# Editing a minibinder against a Spirochaetales stress responsive protein

The target is a stress responsive protein from Spirochaetales.

Target sequence: MISHNVFFELKNDSEEAVSKLISECHKYLKPIEGIIYFIAGSMHEEHDRDVNVRDYHVATHVTFRNQEAHDKYQIHPLHNEFAERNKDNWKSVRVFDWLPDYNC

Starting binder sequence: SRYRRSEIRDAYEAMRDSAEDYATPDERAEMERLASLALRKLDEGDADAAERYMKQLMRLYARILDRAEERN

Computed backbone of the complex, before any changes:
């Protein structure tokens, strides 16, 4: 199982632009096959401890069953359309991939 | 080619299933027609035409979902 987390910092960070990117995630990313769990949302501004990363506007979390599902997602036509439509407003994109532990 | 046959089929199925509750019968038929045209052009070796049909399919899909979103 792979946890794939992406944090988008936007050039235009208006509420409208944030809502639009979240809607685009639901339209173009969520329907892709092989996803166990999908959620997208905005940065929680009330959490402002020194360890909180706050220099982003939208996050996506995607859980994949395995490497093959992740690899197919990355080259999926809907994923490519998502990137083509939205990349001009991305100031930075940071990806955190990690392996969930089944031993609990 | 930009897309393999399996990628076109997988993308069509994802869009079809996601739009199922919102698409009209005519829109469902047009989605299927565009996907079939993309596959046929790919089989003929015309990758540019296959990609153009896939873009048309994705535009129709976006239109269906945008309409559903506006009603909510």
């Amino acid at each position: 199982m792979i946890s794939h987390n992406v944090f988008f910092e936007l050039k235009n960070d208006s509420e409208e632009a944030v809502s639009k990117l979240i809607s685009e995630c639901h339209k173009y990313l969520k329907p892709i096959e092989g996803i166990i769990y999908f959620i997208a949302g905005s940065m929680h501004e009330e959490h402002d401890r020194d360890v909180n990363v706050r220099d982003y506007h939208v996050a996506t979390h995607v859980t994949f069953r395995n490497q093959e599902a992740h690899d197919k997602y990355q080259i999926h036509p809907l994923h490519n359309e998502f990137a083509e439509r939205n990349k001009d407003n991305w100031k930075s994109v940071r990806v955190f991939d990690w392996l969930p532990d089944y031993n609990c | 080619s930009r897309y393999r046959r399996s990628e076109i089929r997988d993308a069509y199925e994802a869009m079809r299933d996601s739009a199922e509750d919102y698409a009209t019968p005519d829109e469902r038929a047009e989605m299927e027609r565009l996907a079939s045209l993309a596959l046929r052009k790919l089989d003929e070796g015309d990758a540019d035409a296959a990609e153009r049909y896939m873009k048309q399919l994705m535009r129709l899909y976006a239109r269906i979902l945008d309409r559903a979103e506006e009603r909510n």

All structures and binding effects here are model predictions, so experiments might show something different.

## The face against target P77 and L78

Trial 1 puts D10→E and M58→I on the binder, and predicted affinity falls far below that of the starting design. Binder D10, in helix 1, originally lies against the like-charged target E33, while M58, in helix 3, rests on target L78 and E81. The variant has no reliable bound position. Glutamate keeps the unfavorable charge, and isoleucine is shorter and stiffer than methionine, so either edit could be responsible.

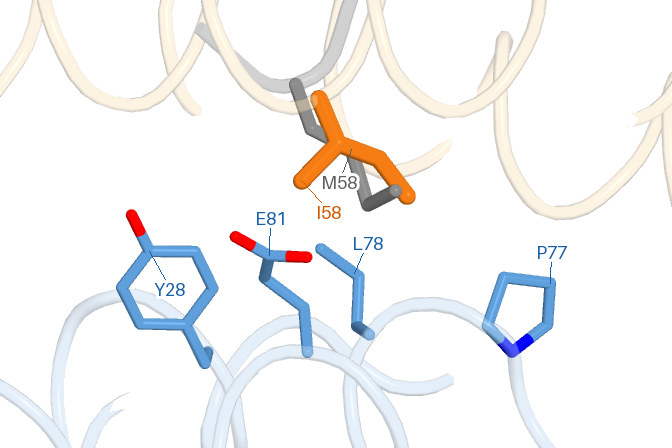
Binder edit M58→I beside target Y28, P77, L78 and E81, with the old side chain in gray, the new one in orange and target residues in blue. The close-ups each come from a single predicted structure, whose polar contacts are dashed; the text goes by what most predictions agree on, which may be fewer bonds.

Carrying A11→E and M15→L in trial 2, the binder is expected to attach far less firmly than the parent sequence, meaning the best design so far (here, still the start). In the parent, these helix 1 residues meet target P77 and L78, respectively. Afterward, no clear pose emerges. A charge may be costly against a nonpolar proline ring, and leucine may lack methionine's reach, but the trial cannot separate these effects.

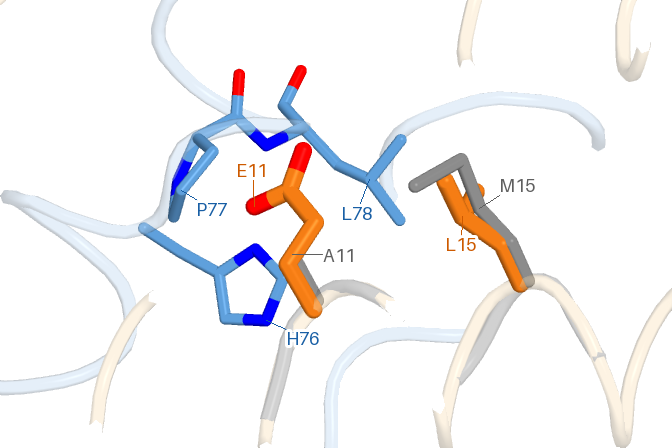
Binder edits A11→E and M15→L, overlaid on the parent's pose near target H76, P77 and L78.

## Outlying sites and the middle of helix 3

Introduced into the parent sequence in trial 3, A19→S loosens predicted binding. Neither alanine nor serine makes a lasting target contact from this helix 1 site, yet elsewhere binder R2 loses its salt bridge to target E84. Serine favors helices less than alanine does, so a subtle shift in the fold is possible, but the local contacts offer no explanation.

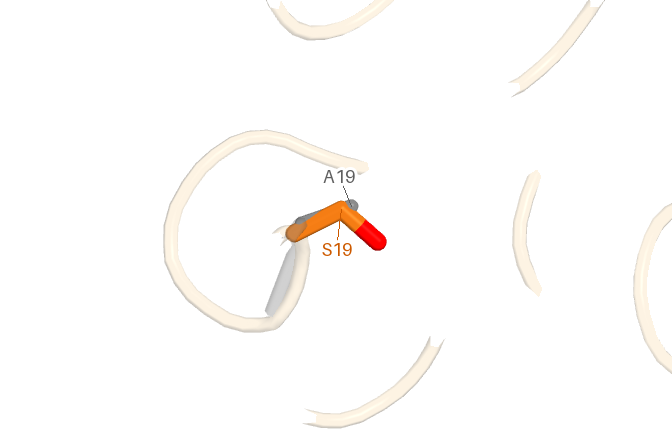
Binder edit A19→S, with no target residue near enough to be drawn.

After A38→S and A62→T in trial 4, the modelled binder holds on about as tightly as the parent sequence does. Position 38, in helix 2, has no steady partner on the target either way. In helix 3, A62 only grazes target K27 and Y28, whereas threonine forms a hydrogen bond to Y28. Binder E69 also gains a salt bridge to target K27, but binder Y61 stops resting on that lysine and binder R2 loses its bridge to target E84. The gains and losses may cancel, and neither edit is kept.

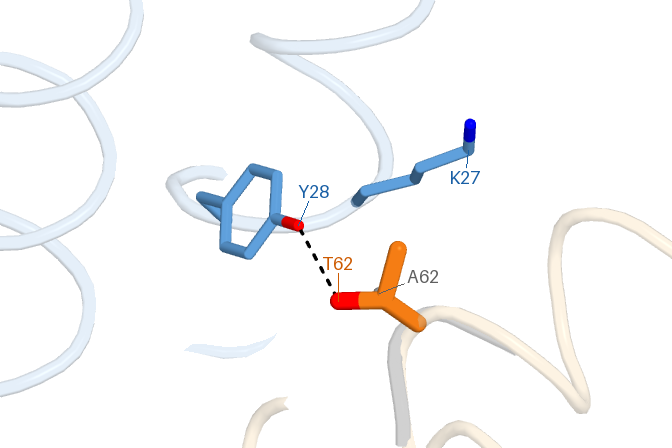
Binder edit A62→T next to target K27 and Y28.

Trial 5 sets M58→R against the parent sequence, and the prediction is much weaker binding. The methionine's fit against target L78 and E81 gives way to a complex with no dependable arrangement. Arginine could in principle pair with that glutamate, but its bulky, charged tip probably suits the neighboring leucine poorly. Because the edit comes alone, it shows that this position is sensitive in its own right.

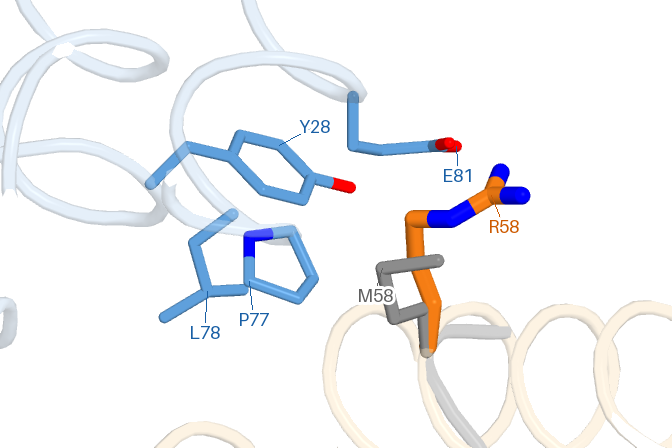
Binder edit M58→R, superimposed on the parent's pose among target Y28, P77, L78 and E81.

## Helix 1 alanines and the end of helix 3

When A14→L and E69→S are introduced in trial 6, the computed complex is far weaker. Binder A14, in helix 1, normally sits against P31 in a target loop, and binder E69, near the end of helix 3, hydrogen-bonds to target S23. The edited binder cannot be placed with confidence. Leucine may crowd the loop, and serine may be too short to keep the hydrogen bond.

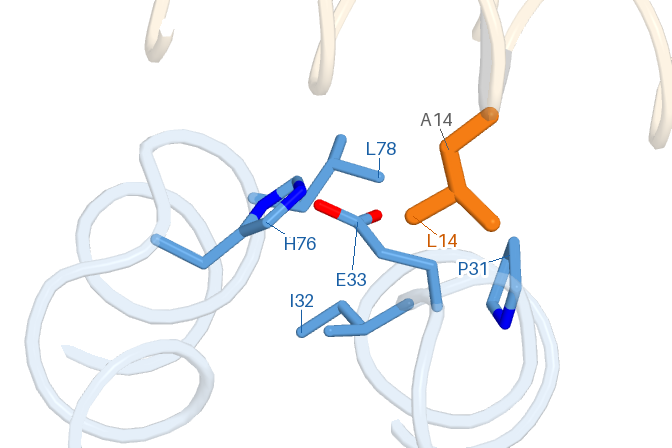
Binder edit A14→L, laid onto the parent's pose beside target P31, I32, E33, H76 and L78.

Trial 7 makes the single edit A11→T, and predicted affinity decreases relative to the parent sequence. Alanine fits its methyl group against target P77, while the threonine variant has an uncertain pose. Threonine adds both a branch and a polar group close to the backbone, which suggests that this spot prefers something small and nonpolar.

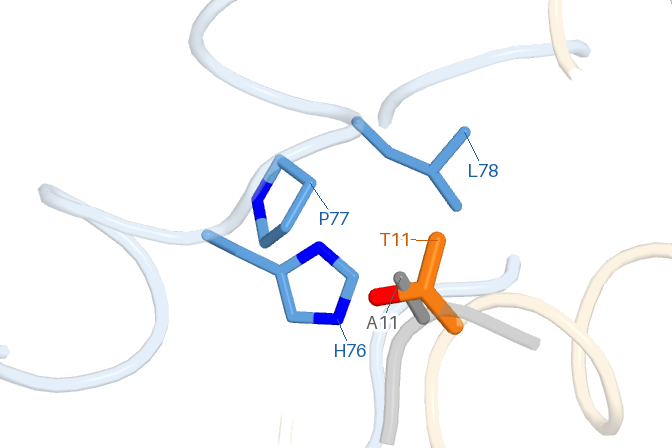
Binder edit A11→T near target H76, P77 and L78.

With Y61→D and E69→D in trial 8, the binder is predicted to attach much less firmly. In the parent's helix 3, Y61 lies along target K27 and hydrogen-bonds to its backbone, while E69 reaches target S23. No convincing pose remains after the edits. Aspartate might seem a good partner for lysine, but it lacks the tyrosine's broad ring, and shortening both side chains plausibly leaves their partners out of reach.

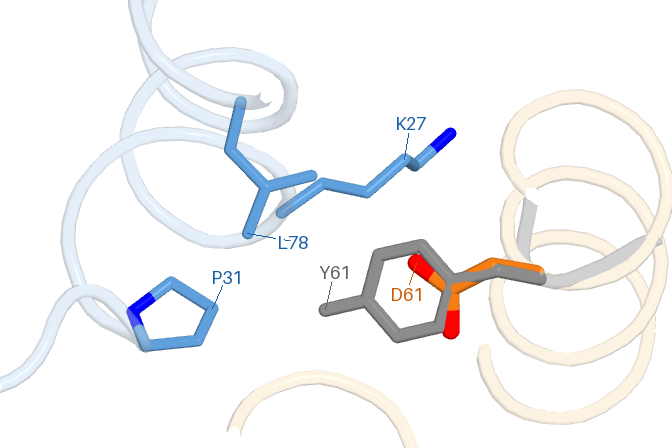
Binder edit Y61→D, overlaid on the parent's pose with target K27, P31 and L78.

Built into the parent sequence in trial 9, R2→K and A14→F sharply loosen modelled binding. Binder R2, in the opening loop, had paired with target E84, and A14 had touched target P31. The variant's placement is unresolved. Lysine preserves the positive charge, whereas phenylalanine replaces a methyl group with a large aromatic side chain, so crowding at position 14 is a reasonable but unproven explanation.

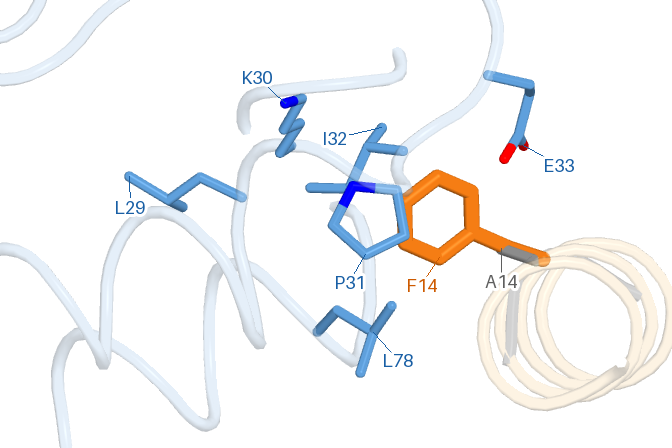
Binder edit A14→F, set on the parent's pose beside target L29, K30, P31, I32, E33 and L78.

## Behind the binding face and along it

After E32→R and A50→S in trial 10, the binder is predicted to hold the target more tightly than the parent sequence does. These binder positions, in helices 2 and 3, make no persistent target contact before or after. Elsewhere, binder M58 now also leans on target P77. A small adjustment of the helices could account for this, though the contacts do not reveal how, or which edit matters. Both edits pass into the new parent sequence.

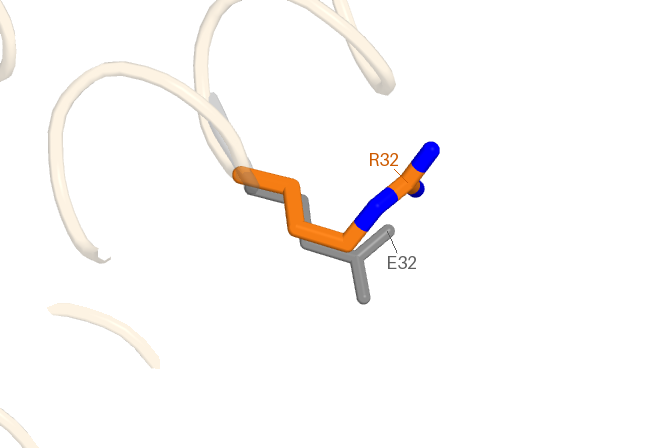
Binder edit E32→R, with no target residue close enough to appear.

Trial 11 compares M15→W and L65→I with this new parent sequence, and computed binding is far weaker. Binder M15 had covered target L78, and L65, in helix 3, had rested against target K27. The variant has no well-defined pose. Both replacements are hydrophobic, so shape is the likelier problem: tryptophan is much larger than methionine, and isoleucine branches closer to the backbone than leucine.

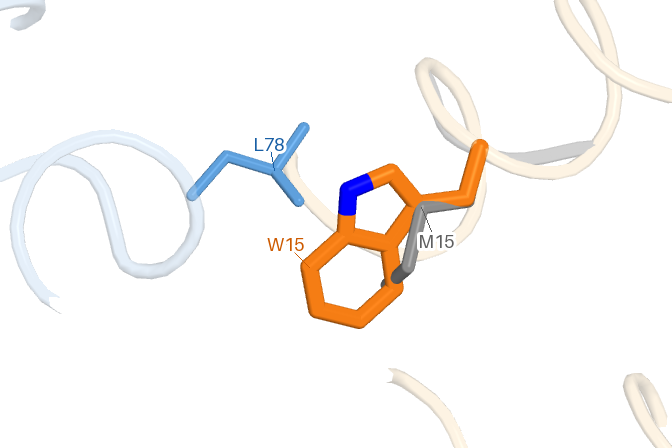
Binder edit M15→W, superimposed on the parent's pose next to target L78.

When A62→V is introduced in trial 12, the predicted complex is much weaker. Where alanine only brushes target K27 and Y28, valine settles against Y28, and binder E69 gains a salt bridge to target K27. Over in helix 1, however, binder S18 loses touch with target P31. The binder may tilt, but these contacts do not explain so large a drop, particularly as the similarly shaped threonine is tolerated in trial 4.

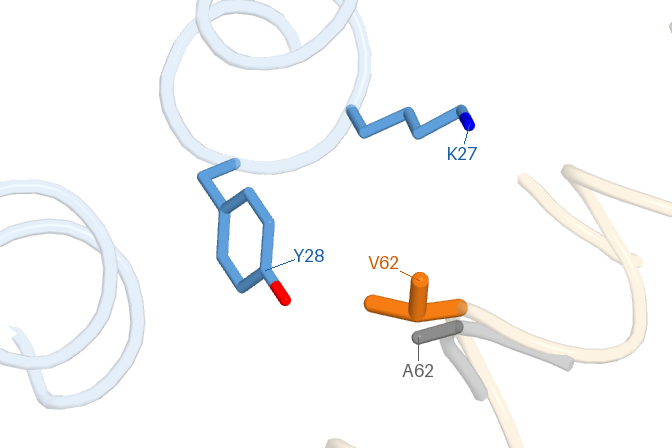
Binder edit A62→V beside target K27 and Y28.

## The opening loop and the start of helix 1

Trial 13 places E7→Q on the binder, and predicted affinity rises above that of the parent sequence. Glutamine keeps this helix 1 position's contact with target P77 and adds a hydrogen bond to the backbone of target I75. The two side chains are nearly the same size, but glutamine's amide can donate a hydrogen bond to a backbone carbonyl, which charged glutamate cannot. That probably explains the gain, and Q7 joins R32 and S50 in the parent sequence.

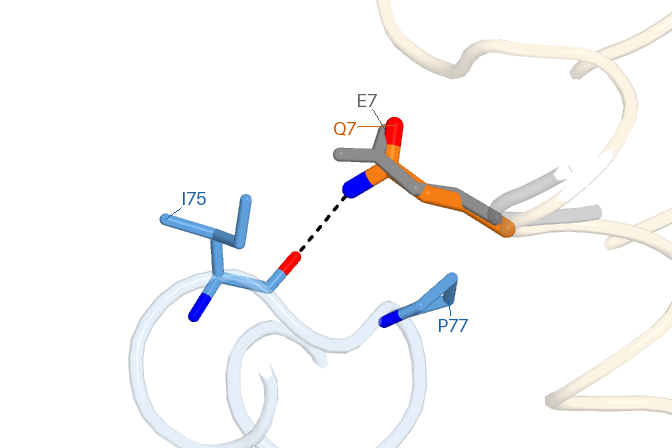
Binder edit E7→Q with target I75 and P77.

Carrying Y3→D in trial 14, the binder is expected to attach far less firmly. In the current parent, Y3 extends from the opening loop to lie on target P77 and hydrogen-bond to target N80. With aspartate there, no trustworthy pose is found. Aromatic rings stack well on proline, and a short, charged side chain is unlikely to replace either that surface or the tyrosine's reach.

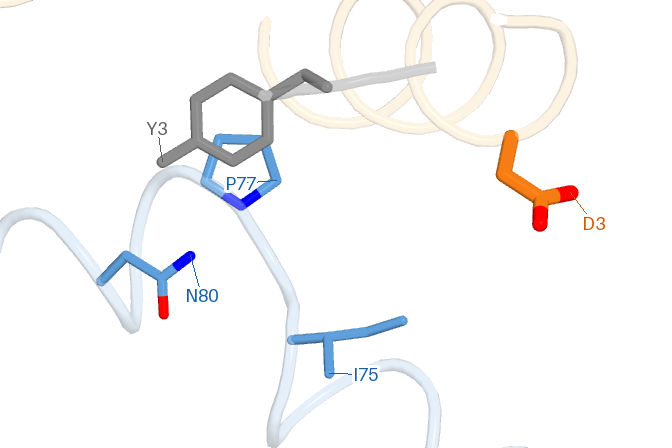
Binder edit Y3→D, laid onto the parent's pose near target I75, P77 and N80.

Added to the parent sequence in trial 15, Y3→F and A11→I greatly loosen predicted binding. Both original residues touch target P77, and the variant cannot be positioned reliably. Phenylalanine keeps the ring but lacks the hydroxyl suited to bonding with target N80, while isoleucine brings bulk to a site where threonine already fares poorly. Either or both could contribute.

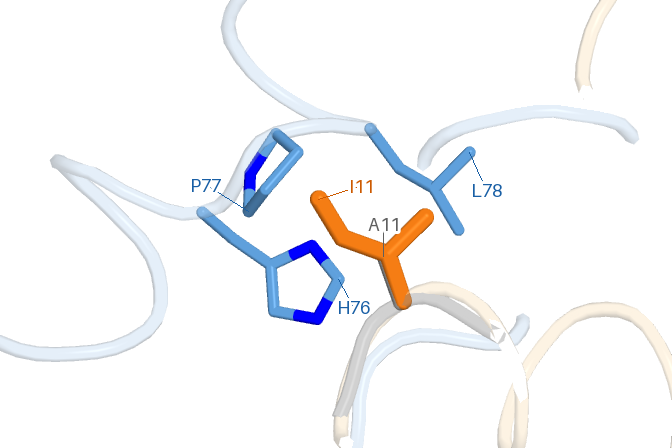
Binder edit A11→I, overlaid on the parent's pose beside target H76, P77 and L78.

## The target surface from S23 to E33

After Q7→E and A14→E in trial 16, the modelled binder holds on far more loosely than the parent sequence does. Binder Q7 had engaged target I75 and P77, and A14 had met target P31, but now the whole pose is in doubt. Earlier parents dock with glutamate at position 7, which points to A14→E as the main problem. It puts a larger side chain beside target P31 and a negative charge near target E33.

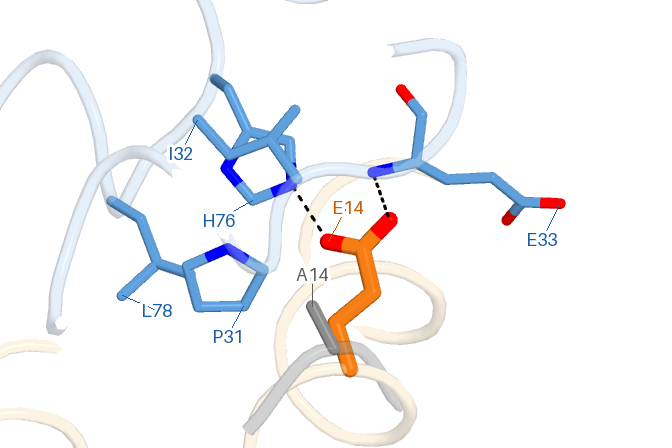
Binder edit A14→E among target P31, I32, E33, H76 and L78.

Trial 17 tests Q7→K and E69→R against the parent sequence, with much weaker binding predicted. The parent hydrogen-bonds through these positions to the backbone of target I75 and to target S23, respectively, whereas the variant has no settled pose. Lysine and arginine can both donate hydrogen bonds, but their extra length and positive charge may not suit these sites. Their separate effects are unknown.

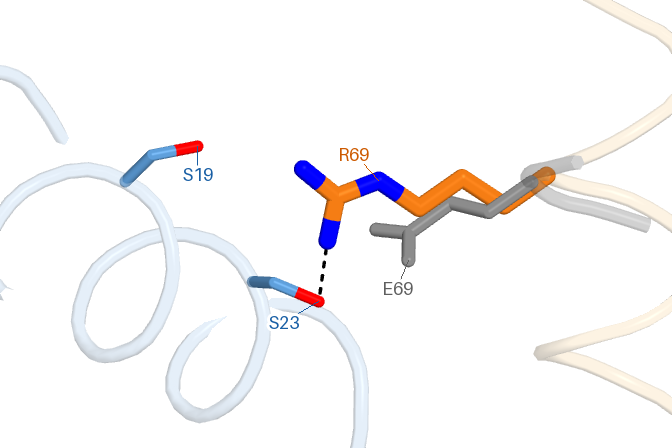
Binder edit E69→R near target S19 and S23.

When S18→Y and M54→I are introduced in trial 18, the computed complex is tighter. In helix 1, serine touches only target P31, while tyrosine spreads across target H26, K30 and P31 and hydrogen-bonds to the H26 backbone. In helix 3, binder M54 had rested on target P77, and isoleucine makes no steady contact. The tyrosine's wider footprint plausibly outweighs that loss, although neither edit is tested alone. Both are kept.

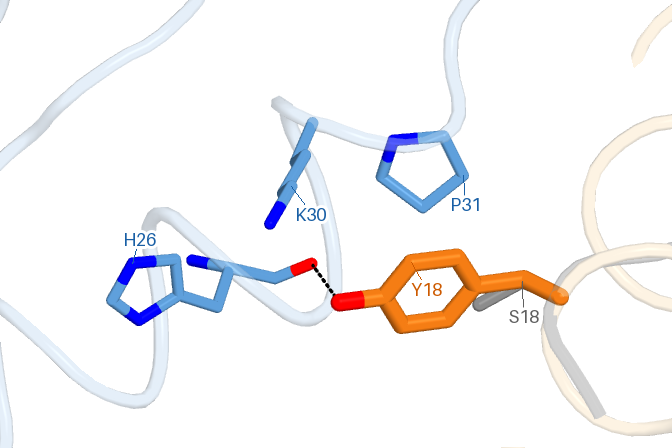
Binder edit S18→Y with target H26, K30 and P31.

## The whole interface

The best design overall carries E7→Q, S18→Y, E32→R, A50→S and M54→I, and it is predicted to bind far more strongly than the starting design.

Final binder sequence: SRYRRSQIRDAYEAMRDYAEDYATPDERAEMRRLASLALRKLDEGDADASERYIKQLMRLYARILDRAEERN

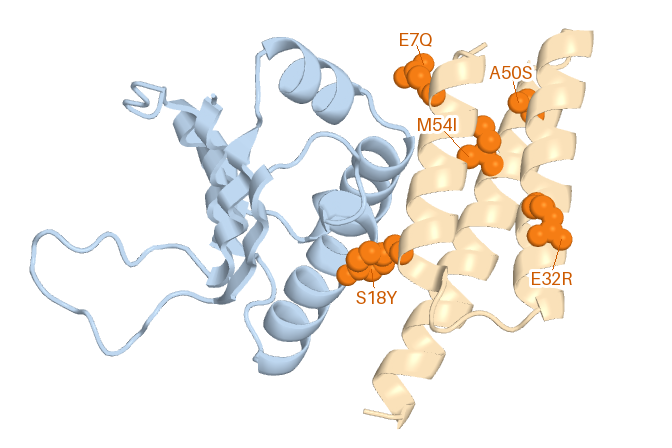
The whole final complex, with the target in pale blue, the binder in pale orange and side chains that differ from the start as orange spheres.

The predictions favor a binder that closely covers target P77, L78 and P31. That means small alanines at binder positions 11 and 14, flexible, nonpolar methionines at 15 and 58, and tyrosines at 3 and 18 that combine ring contacts with hydrogen bonds. At position 7 they favor glutamine, a neutral donor that reaches the backbone of target I75.

Around this center, the best model holds target K27 with binder Y61, L65 and a salt bridge from D66, while binder E69 bonds to target S23. Positively charged binder R2 and K55 meet the acidic patch formed by target E81 and E84. Binder K55 and D66 are never edited, so their value is inferred from contacts alone.

The predictions argue against larger side chains at binder positions 11 and 14, a charge in place of Y3 or M58, serine at 19 and valine at 62. They also discourage replacing M15 or Y61, though the evidence there, as at position 14, comes from paired edits. Above all, they favor leaving the close nonpolar fit intact and adding hydrogen bonds to the target's backbone at its edges.